# Mutations in an antibody against a bacterial HTH cro/C1-type domain

The target is an HTH cro/C1-type domain-containing protein from Bacteria.

Target sequence: MITELNNKQQSKADKELAAYRLRQARIDAGYPTANHASVSFGWSIKTYLQHEEAKRPFNAETALKYSKAFKVSSVWLLGGNADV

Starting antibody, heavy-chain and light-chain variable domains: VH: QVQLPESGPRLVKPSETLSLTCSVSGESVSNTNSRWTWIRQHPGKGLEWIGNIAYNGHTNYSPSLKTRLTISIDTSKNQFYLRLNSATAADTAVYYCARQSVSVTESGTWVLQMDVWGQGTTVTVSS VL: DIVMTQSPLSLPVTPGEPASISCRSSQSLDDDDDGSDLDWYLQKPGQSPQLLIYLESNRASGVPDRFSGSGSGTYFTLKISRVEAEDVGVYYCMQSEDVQRTFGQGTKVEIK

This is the structural model for those sequences.
């Protein structure tokens, strides 16, 4: 029970970090709103907002898509370090 | 009110390039809330999504047409275009342009939906 | 590509009776409280397609409440509670989960 609770807390923190980094990457890439980015690339607006609001985690494949669009590391988006 | 008349030659010879224009009125193609879409319908068959373009030139193409396909946009003329190289009889269809536009559900969910369609133009690829 | 498969392809109906059309996707469309990225279009005879349902279950502006959409995952249904003569045409599902949209084959609804 305690380990499962700690894992849920860790997973929630990871999802929130990824969402925060995604939002920052979008803004830094010159897309002032989530709708602007989603329309610009043709993404599902619903799904993109869920990722940016930490309502749904995104996987490595999706992170790669966002990393190409916003020109950031996909590993960094998912909460990792962007080491040189 | 947004309108999307399609135009271009109705007869295209095999191996030539199929070229169509969608003239947009009632809205700017520079609208950052819209994507501009081409769809076709072969005789007696269903709808086939071809591709779309945003005001900044970003395109998404159907994988089956990608190698022959160019979609482009001219914001000064308020138009977007379809070019399909090396036409064959299999490209005979009614061609539609459509707007994908941002909308919000009653529950507050944002969506990008094809809400306005042109009337369609028939293109025949034949000798 | 996400393949969309409709059933039936032809649906003869009697006015006043219900009708149901199914659509299956080759991959799960993401499902949540906000609805799946699955749309329905109607093409009436001699007309361009028009949006009928979006995000699985939301009616487009001006669409009567006899039309309803439901489903999740890979299986979706459009229902008409009481078919009217004006409802004839070809119905298409389309997934909008992928940037490369794909349509079902269409279901032709016609009066018996």
């Amino acid at each position: 029970m305690i380990t499962e609770l700690n894992n849920k807390q860790q997973s929630k923190a990871d999802k929130e970090l990824a969402a925060y980094r995604l939002r920052q990457a979008r803004i830094d890439a010159g897309y002032p709103t989530a709708n602007h980015a989603s329309v610009s690339f043709g993404w599902s607006i619903k799904t993109y907002l869920q990722h940016e609001e930490a309502k749904r985690p995104f996987n490595a494949e999706t992170a790669l898509k966002y990393s190409k669009a916003f020109k950031v590391s996909s590993v960094w988006l998912l909460g990792g370090n962007a080491d040189v | 009110q947004v309108q999307l008349p399609e135009s271009g030659p109705r007869l295209v010879k095999p191996s030539e390039t199929l070229s169509l224009t969608c003239s947009v009125s009632g809205e700017s193609v520079s609208n950052t809330n819209s994507r501009w879409t081409w769809i076709r319908q072969h005789p007696g068959k269903g709808l086939e999504w071809i591709g779309n373009i945003a005001y900044n030139g970003h395109t998404n193409y159907s994988p089956s047409l990608k190698t022959r396909l160019t979609i482009s946009i001219d914001t000064s003329k308020n138009q977007f275009y379809l070019r399909l190289n090396s036409a064959t009889a299999a490209d005979t269809a009614v061609y539609y342009c459509a707007r994908q536009s941002v909308s919000v559900t009653e529950s507050g969910t944002w969506v990008l939906q094809m809400d306005v369609w042109g009337q369609g133009t028939t293109v025949t690829v034949s000798s | 590509d996400i393949v969309m498969t409709q059933s039936p392809l032809s649906l003869p109906v009697t006015p006043g009776e219900p009708a149901s059309i199914s659509c299956r996707s080759s991959q799960s469309l993401d499902d949540d409280d906000d609805g799946s990225d699955l749309d329905w279009y109607l093409q009436k005879p001699g007309q361009s397609p028009q949006l009928l349902i979006y995000l699985e279950s939301n009616r487009a502006s001006g669409v009567p409440d006899r039309f309803s959409g439901s489903g999740s995952g890979t299986y979706f249904t459009l229902k008409i509670s009481r078919v009217e003569a004006e409802d004839v045409g070809v119905y298409y599902c389309m997934q909008s989960e992928d940037v490369q949209r794909t349509f079902g084959q269409g279901t032709k609804v016609e009066i018996k």

Every structure and every binding outcome described here is computed by a structure prediction model; none has been measured in an assay. Residues are numbered sequentially along each chain.

## Light-chain G to S at position 35 and V to S at position 99

What happens when two light-chain residues both become serine? G35, in CDR-L1, gives a backbone hydrogen bond to target K46. V99, in CDR-L3, rests against target W43.

Predicted binding is essentially unchanged, so the starting design remains the baseline. S35 now reaches K46 through its side chain, while S99 only grazes target F41 and G42. Nearby contacts shift both ways: light-chain D31 gains a salt bridge with K46, but D30 loses its own with target R56. A likely reading is that these small gains and losses cancel.

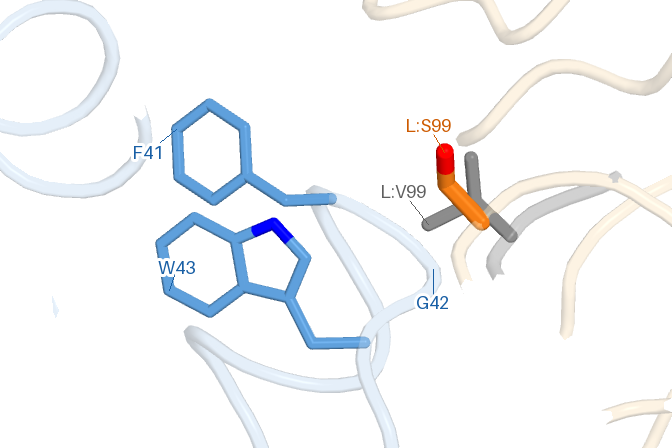
Close-up of light-chain V to S at position 99, with the old side chain in gray, the new one in orange and target residues F41, G42 and W43 in blue. Here and below, any dashes link polar atoms that lie close in one sampled model; some don't hold up in repeat predictions, and the text doesn't count them.

## Heavy-chain N to D at position 56

Does an acid suit the middle of CDR-H2? Heavy-chain N56 lies near target Y31 and S40 but makes only glancing contact with them.

The mutation is favored by the calculation, and the design carrying D56 becomes the baseline. D56 hydrogen-bonds to S40 and sits against it. Its neighbor, heavy-chain Y55, also gains contacts, with the backbone of target H36 and with V39 and S40. The improvement probably reflects this closer engagement of a polar side chain with polar S40. Asparagine could in principle form a similar bond, so the acid's charge is not shown to be the cause.

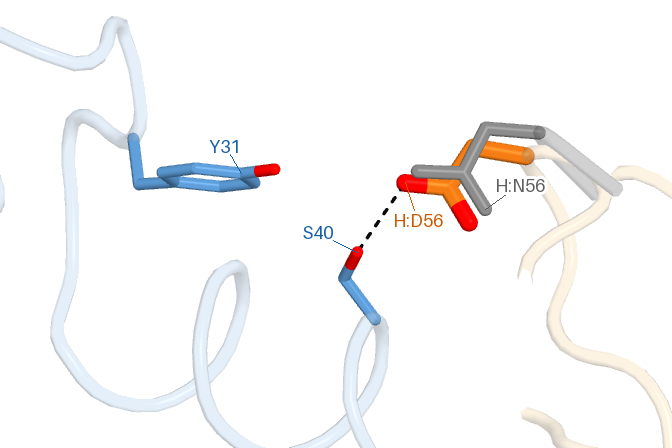
Close-up of heavy-chain N to D at position 56, with target residues Y31 and S40.

## Light-chain D to S at position 34, D to S at position 37 and L to I at position 55

How much do two acids and a leucine around one lysine matter? In CDR-L1, light-chain D34 lies against target K46 and hydrogen-bonds to Q50, while D37 forms a salt bridge with K46 and a hydrogen bond to S44. In CDR-L2, L55 covers part of K46.

The triple mutant is a far poorer predicted binder, and the baseline stays as it was. The model no longer places the antibody reliably, so there are no new contacts to interpret. Serine is neutral, and the loss of two negative charges facing a positive lysine is a plausible cause. The step cannot divide the blame among the three mutations.

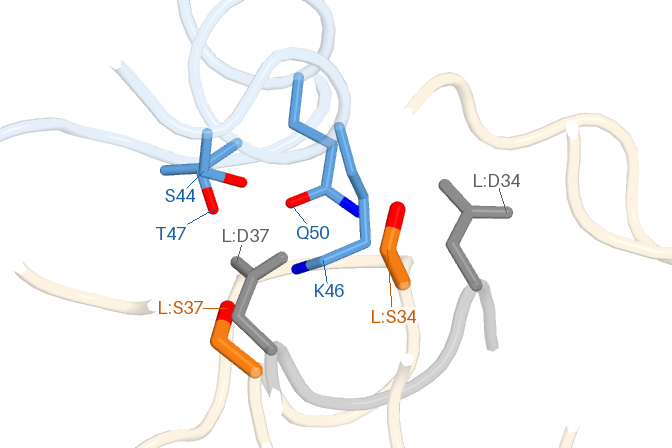
Close-up of light-chain D to S at positions 34 and 37, laid onto the earlier design's pose, with target residues S44, K46, T47 and Q50.

## Heavy-chain T to V at position 109

Would a nonpolar side chain serve as well as threonine here? Heavy-chain T109, in CDR-H3, leans against target K46.

The valine version is a better predicted binder and becomes the baseline. V109 keeps the same contact with K46, and no other contact changes. Valine is about the size of threonine but lacks the hydroxyl group. It may therefore sit more comfortably against the carbon chain of the lysine, leaving the charged end to the light-chain acids.

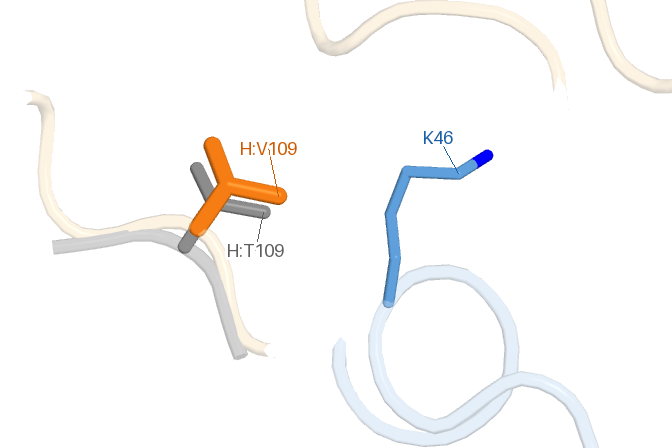
Close-up of heavy-chain T to V at position 109, with target residue K46.

## Heavy-chain N to L at position 33

What does a greasy side chain do in CDR-H1? Heavy-chain N33 only brushes target V39, so it seems to have little to lose.

This mutation scores far below the baseline and is not carried forward. L33 still touches V39 lightly and now grazes target N35 as well. Nothing in these contacts accounts for so large a drop. The result is a useful caution: a residue with few visible contacts can still matter to the calculation.

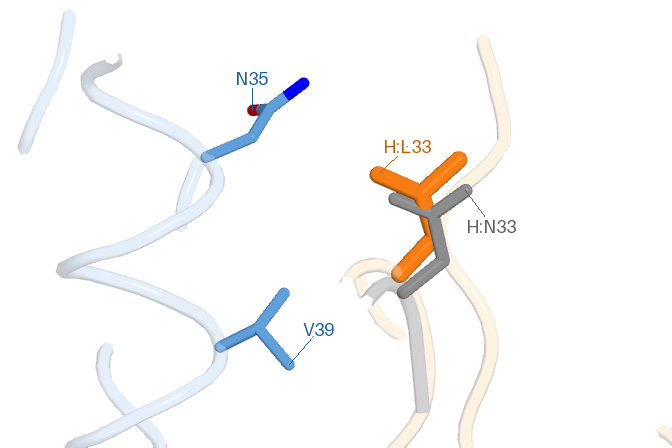
Close-up of heavy-chain N to L at position 33, with target residues N35 and V39.

## Heavy-chain V to T at position 111

And if the exchange at position 109 is run in the opposite direction two residues along? Heavy-chain V111, also in CDR-H3, makes slight contact with target I45.

Predicted binding holds level, and the baseline keeps its valine. T111 touches I45 just as lightly. Elsewhere, light-chain L55 no longer rests on target K46 in the model, with no clear cost to the prediction. Since the two side chains are similar in size and this one sits at the margin of the contact, the added hydroxyl group probably has little to affect.

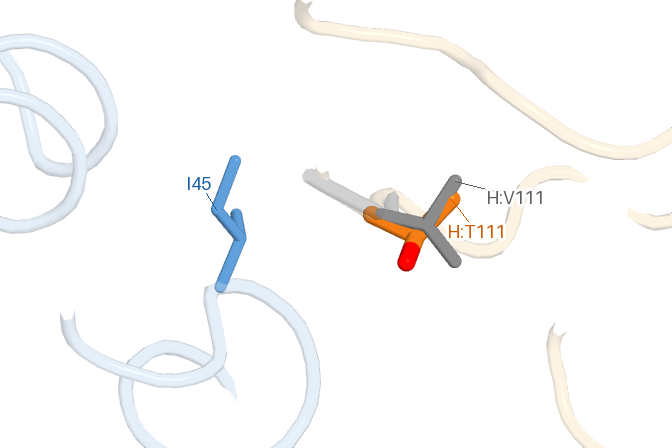
Close-up of heavy-chain V to T at position 111, with target residue I45.

## Heavy-chain N to M at position 33, S to D at position 34 and D to T at position 56

Can CDR-H1 and CDR-H2 be altered together? Heavy-chain N33 and S34 each skim target V39. D56 hydrogen-bonds to target S40 and sits against it.

The combination is strongly disfavored by the calculation, so the baseline is kept. M33 does gain contact with target N35 and H36, and heavy-chain W110 now meets N35. But T56 has no lasting contact with the target, D34 still only skims V39, and Y55 loses its contacts with H36, V39 and S40. The loss of the polar contacts around S40 may explain much of the fall, though the three mutations were not separated.

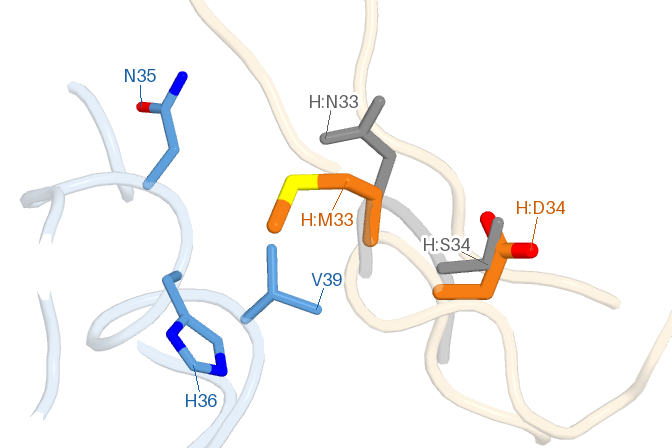
Close-up of heavy-chain N to M at position 33 and S to D at position 34, with target residues N35, H36 and V39.

## Heavy-chain R to N at position 35 and D to Y at position 56, with light-chain S to Y at position 96

What if an arginine is shortened while two small side chains grow? Heavy-chain R35, in CDR-H1, uses its side chain to hydrogen-bond to the backbone of target V39 and S40, and it also lies against V39 and G42. D56 holds S40. Light-chain S96, in CDR-L3, lightly touches target S44.

Together the three are expected to hurt badly, and the baseline does not change. The model gives no dependable placement, so the fate of each contact is unknown. Two bulky tyrosines in place of small residues may crowd the interface, but no single mutation can be held responsible.

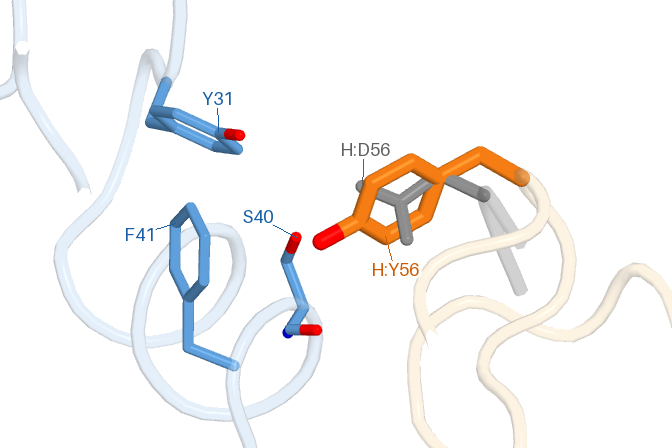
Close-up of heavy-chain D to Y at position 56, laid onto the earlier design's pose, with target residues Y31, S40 and F41.

## Heavy-chain S to L at position 34 and light-chain D to N at position 37

Is the charge on light-chain D37 needed, or only its shape? D37 pairs with target K46 and hydrogen-bonds to S44. The same step changes heavy-chain S34, which merely brushes target V39.

The pair scores far below the baseline, which is retained. Again the model finds no reliable arrangement. Asparagine is close to aspartate in size but carries no charge, so the loss of attraction to K46 is a reasonable suspect. Leucine at heavy-chain position 34 could also contribute, and this step cannot tell them apart.

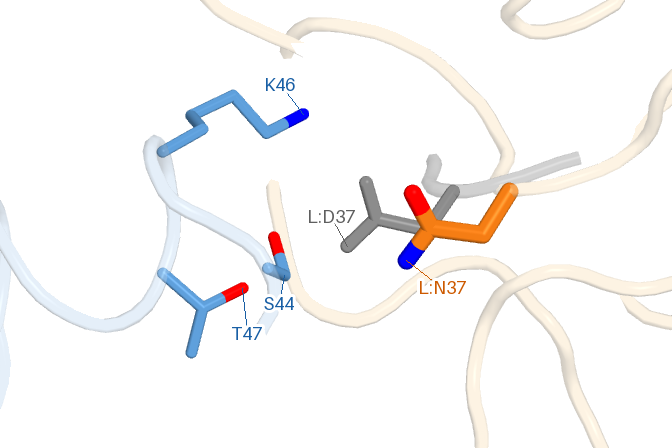
Close-up of light-chain D to N at position 37, with target residues S44, K46 and T47.

## Light-chain V to T at position 99

Does position 99 respond to a milder change than serine? Light-chain V99 lies against target W43.

It makes no real difference to predicted binding, and the baseline keeps V99. T99 stays against W43, while light-chain D31 picks up a salt bridge with target K46 and a hydrogen bond to Q50. Threonine nearly matches valine in size, which probably lets it fill the same space beside the tryptophan.

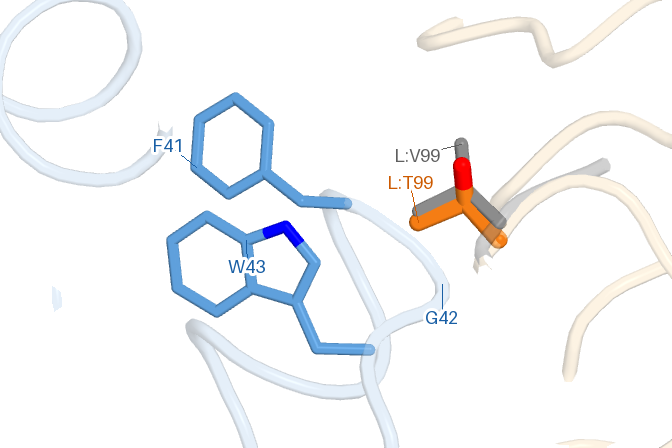
Close-up of light-chain V to T at position 99, with target residues F41, G42 and W43.

## Heavy-chain N to S at position 60

Can a shorter polar residue do the work of asparagine? Heavy-chain N60, in CDR-H2, uses its side chain to hydrogen-bond to the backbone of target F41.

The serine version is a far poorer predicted binder, and N60 stays in the baseline. No trustworthy pose remains from which to read new contacts. This is a single mutation, so the effect belongs to position 60. Serine is polar too, but its side chain is shorter and probably cannot reach F41's backbone in the same way.

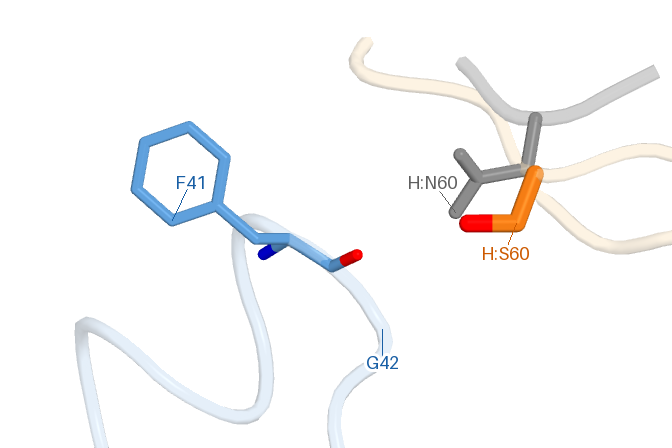
Close-up of heavy-chain N to S at position 60, with target residues F41 and G42.

## Heavy-chain T to I at position 32

What if threonine beside a histidine becomes fully nonpolar? Heavy-chain T32, in CDR-H1, sits against target H36.

Predicted binding is greatly reduced, and the baseline keeps T32. The model cannot settle the antibody on the target, so the new contacts are unknown. Isoleucine is larger and has no hydroxyl group, and either difference could make it a poor neighbor for H36.

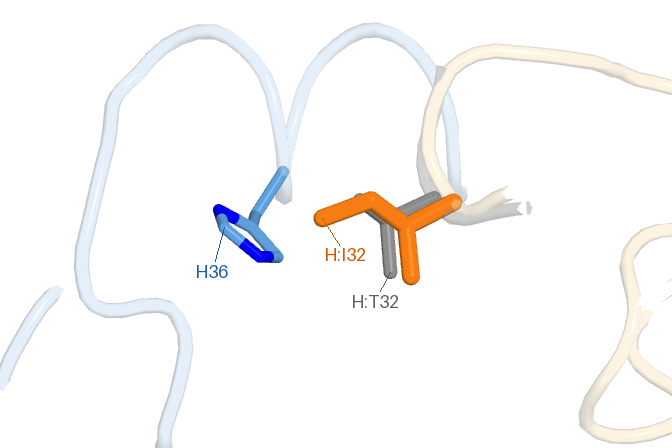
Close-up of heavy-chain T to I at position 32, laid onto the earlier design's pose, with target residue H36.

## Light-chain L to A at position 55

How much of light-chain L55 is needed? This CDR-L2 residue rests on target K46.

Cutting it back to alanine is disfavored by the calculation, though less severely than the mutation at position 32, and the baseline holds. A55 has no steady contact with the target. Its side chain is probably too small to cover the carbon chain of K46 as leucine does.

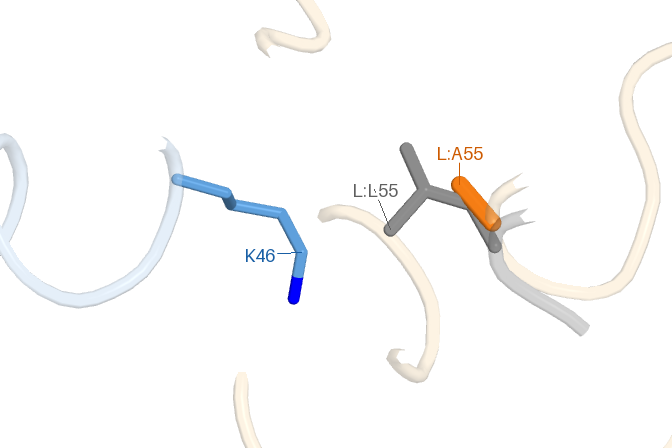
Close-up of light-chain L to A at position 55, with target residue K46.

## Light-chain D to Q at position 32

Is every acid in CDR-L1 essential? In the current baseline, light-chain D32 hydrogen-bonds to target Q50.

Glutamine here leaves predicted binding about the same, and the baseline still has D32. Q32 makes no steady contact with the target. The loop retains several other acids near target K46 and R56, and these may make up for the missing charge.

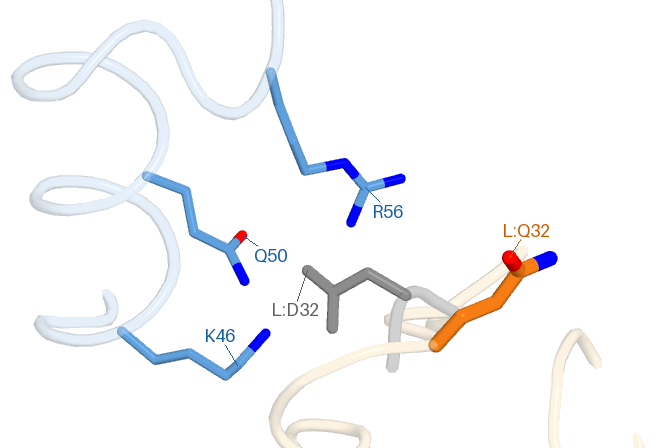
Close-up of light-chain D to Q at position 32, with target residues K46, Q50 and R56.

## Heavy-chain N to L at position 33 and V to T at position 111, with light-chain L to F at position 29

Do two mutations already seen singly behave differently in company? Heavy-chain N33 grazes target V39 and V111 grazes I45. The newcomer replaces light-chain L29, a CDR-L1 residue with no steady contact with the target.

The trio scores above the baseline and replaces it. All three new residues touch the target no more than the old ones did, but heavy-chain W110 gains contact with N35 and light-chain D32 with K46. Alone, L33 was strongly disfavored and T111 neutral, so F29 or the combination must change the picture. Which of these it is, and why, the contacts do not say.

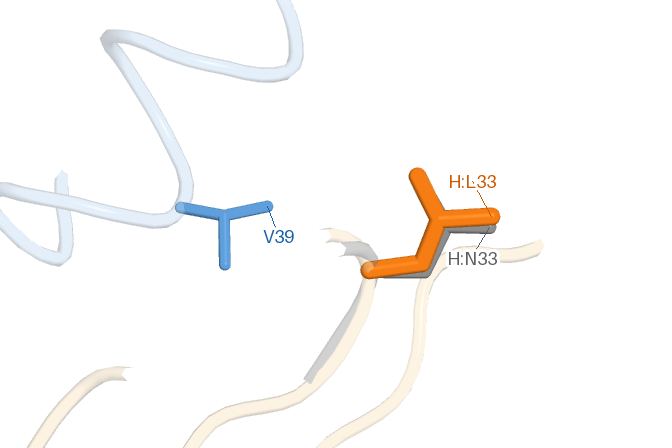
Close-up of heavy-chain N to L at position 33, with target residue V39.

## Heavy-chain R to L at position 35 and D to H at position 56

Can the interface give up the hydrogen bonds of heavy-chain R35? They run to the backbone of target V39 and S40. D56, changed in the same step, hydrogen-bonds to S40 and sits against it.

The double mutant is a better predicted binder and becomes the new baseline. L35 only skims V39 and G42, but H56 hydrogen-bonds to target Y31 while staying against S40. Heavy-chain L33 now meets N35, L112 meets V39, and Y55 exchanges several contacts for a hydrogen bond to H36. Histidine's larger polar ring may help by engaging Y31 as well as S40, although the share owed to L35 is unknown.

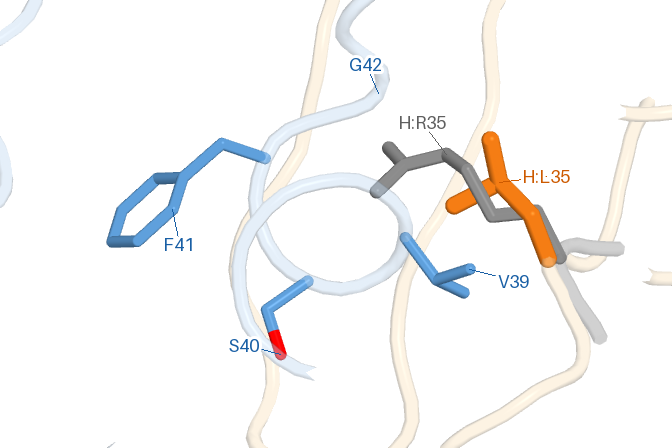
Close-up of heavy-chain R to L at position 35, with target residues V39, S40, F41 and G42.

## Heavy-chain N to S at position 31 and H to N at position 56

Does position 56 need histidine now that its surroundings have changed? H56 bonds to target Y31 and rests on S40. Heavy-chain N31, in CDR-H1, has no steady contact with the target.

Predicted binding is unchanged, so the baseline keeps N31 and H56. S31 remains out of contact, and N56 hydrogen-bonds to S40 instead of Y31. Y55 returns to the backbone of H36, V39 and S40, while L33 loses N35 and L112 loses V39. One set of contacts seems to stand in for another.

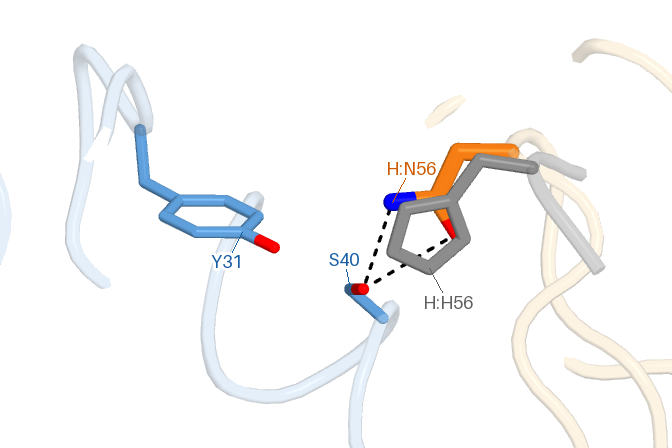
Close-up of heavy-chain H to N at position 56, with target residues Y31 and S40.

## The overall best design

The best design is the baseline that pairs L35 with H56. Relative to the start it carries L33, L35, H56, V109 and T111 in the heavy-chain and F29 in the light-chain, and it is a far better predicted binder.

Final antibody, heavy-chain and light-chain variable domains: VH: QVQLPESGPRLVKPSETLSLTCSVSGESVSNTLSLWTWIRQHPGKGLEWIGNIAYHGHTNYSPSLKTRLTISIDTSKNQFYLRLNSATAADTAVYYCARQSVSVTESGVWTLQMDVWGQGTTVTVSS VL: DIVMTQSPLSLPVTPGEPASISCRSSQSFDDDDDGSDLDWYLQKPGQSPQLLIYLESNRASGVPDRFSGSGSGTYFTLKISRVEAEDVGVYYCMQSEDVQRTFGQGTKVEIK

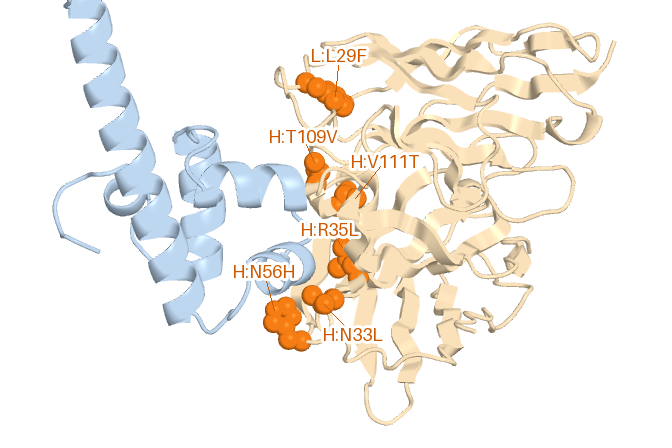
The whole final complex, with the target in pale blue, the binder in pale orange and the side chains that differ from the start as orange spheres.

## What this target wants from a binder

The predictions favor a light-chain CDR-L1 rich in acids, facing target K46 and R56. D34 and D37 are best kept, though each was lost only alongside other mutations. D32 tolerates glutamine. Beside them, L55 should stay large and nonpolar, since alanine is disfavored. Position 99 is forgiving: valine, threonine and serine perform alike, the last tested with a second mutation.

In the heavy-chain, the clearest requirements are N60, whose side chain holds the backbone of F41, and T32, beside H36. Shortening the first or making the second bulky and nonpolar is expected to hurt badly. Position 56 favors a polar side chain that can engage S40 or Y31. Aspartate improves on the original asparagine, and histidine and asparagine score alike in the later background. Threonine and tyrosine appear only in failing combinations, so they are suspects rather than proven faults.

CDR-H3 supplies a nonpolar surface. V109 suits K46, while V102, W110 and L112 cover I45 and its surroundings; those three were never mutated, so their value is inferred from contacts alone. Positions 33 and 35 depend on context. Leucine at 33 fails alone yet belongs to a favored trio, and leucine at 35 is favored only in company with H56. Mutations at such positions are best judged again whenever their neighbors change.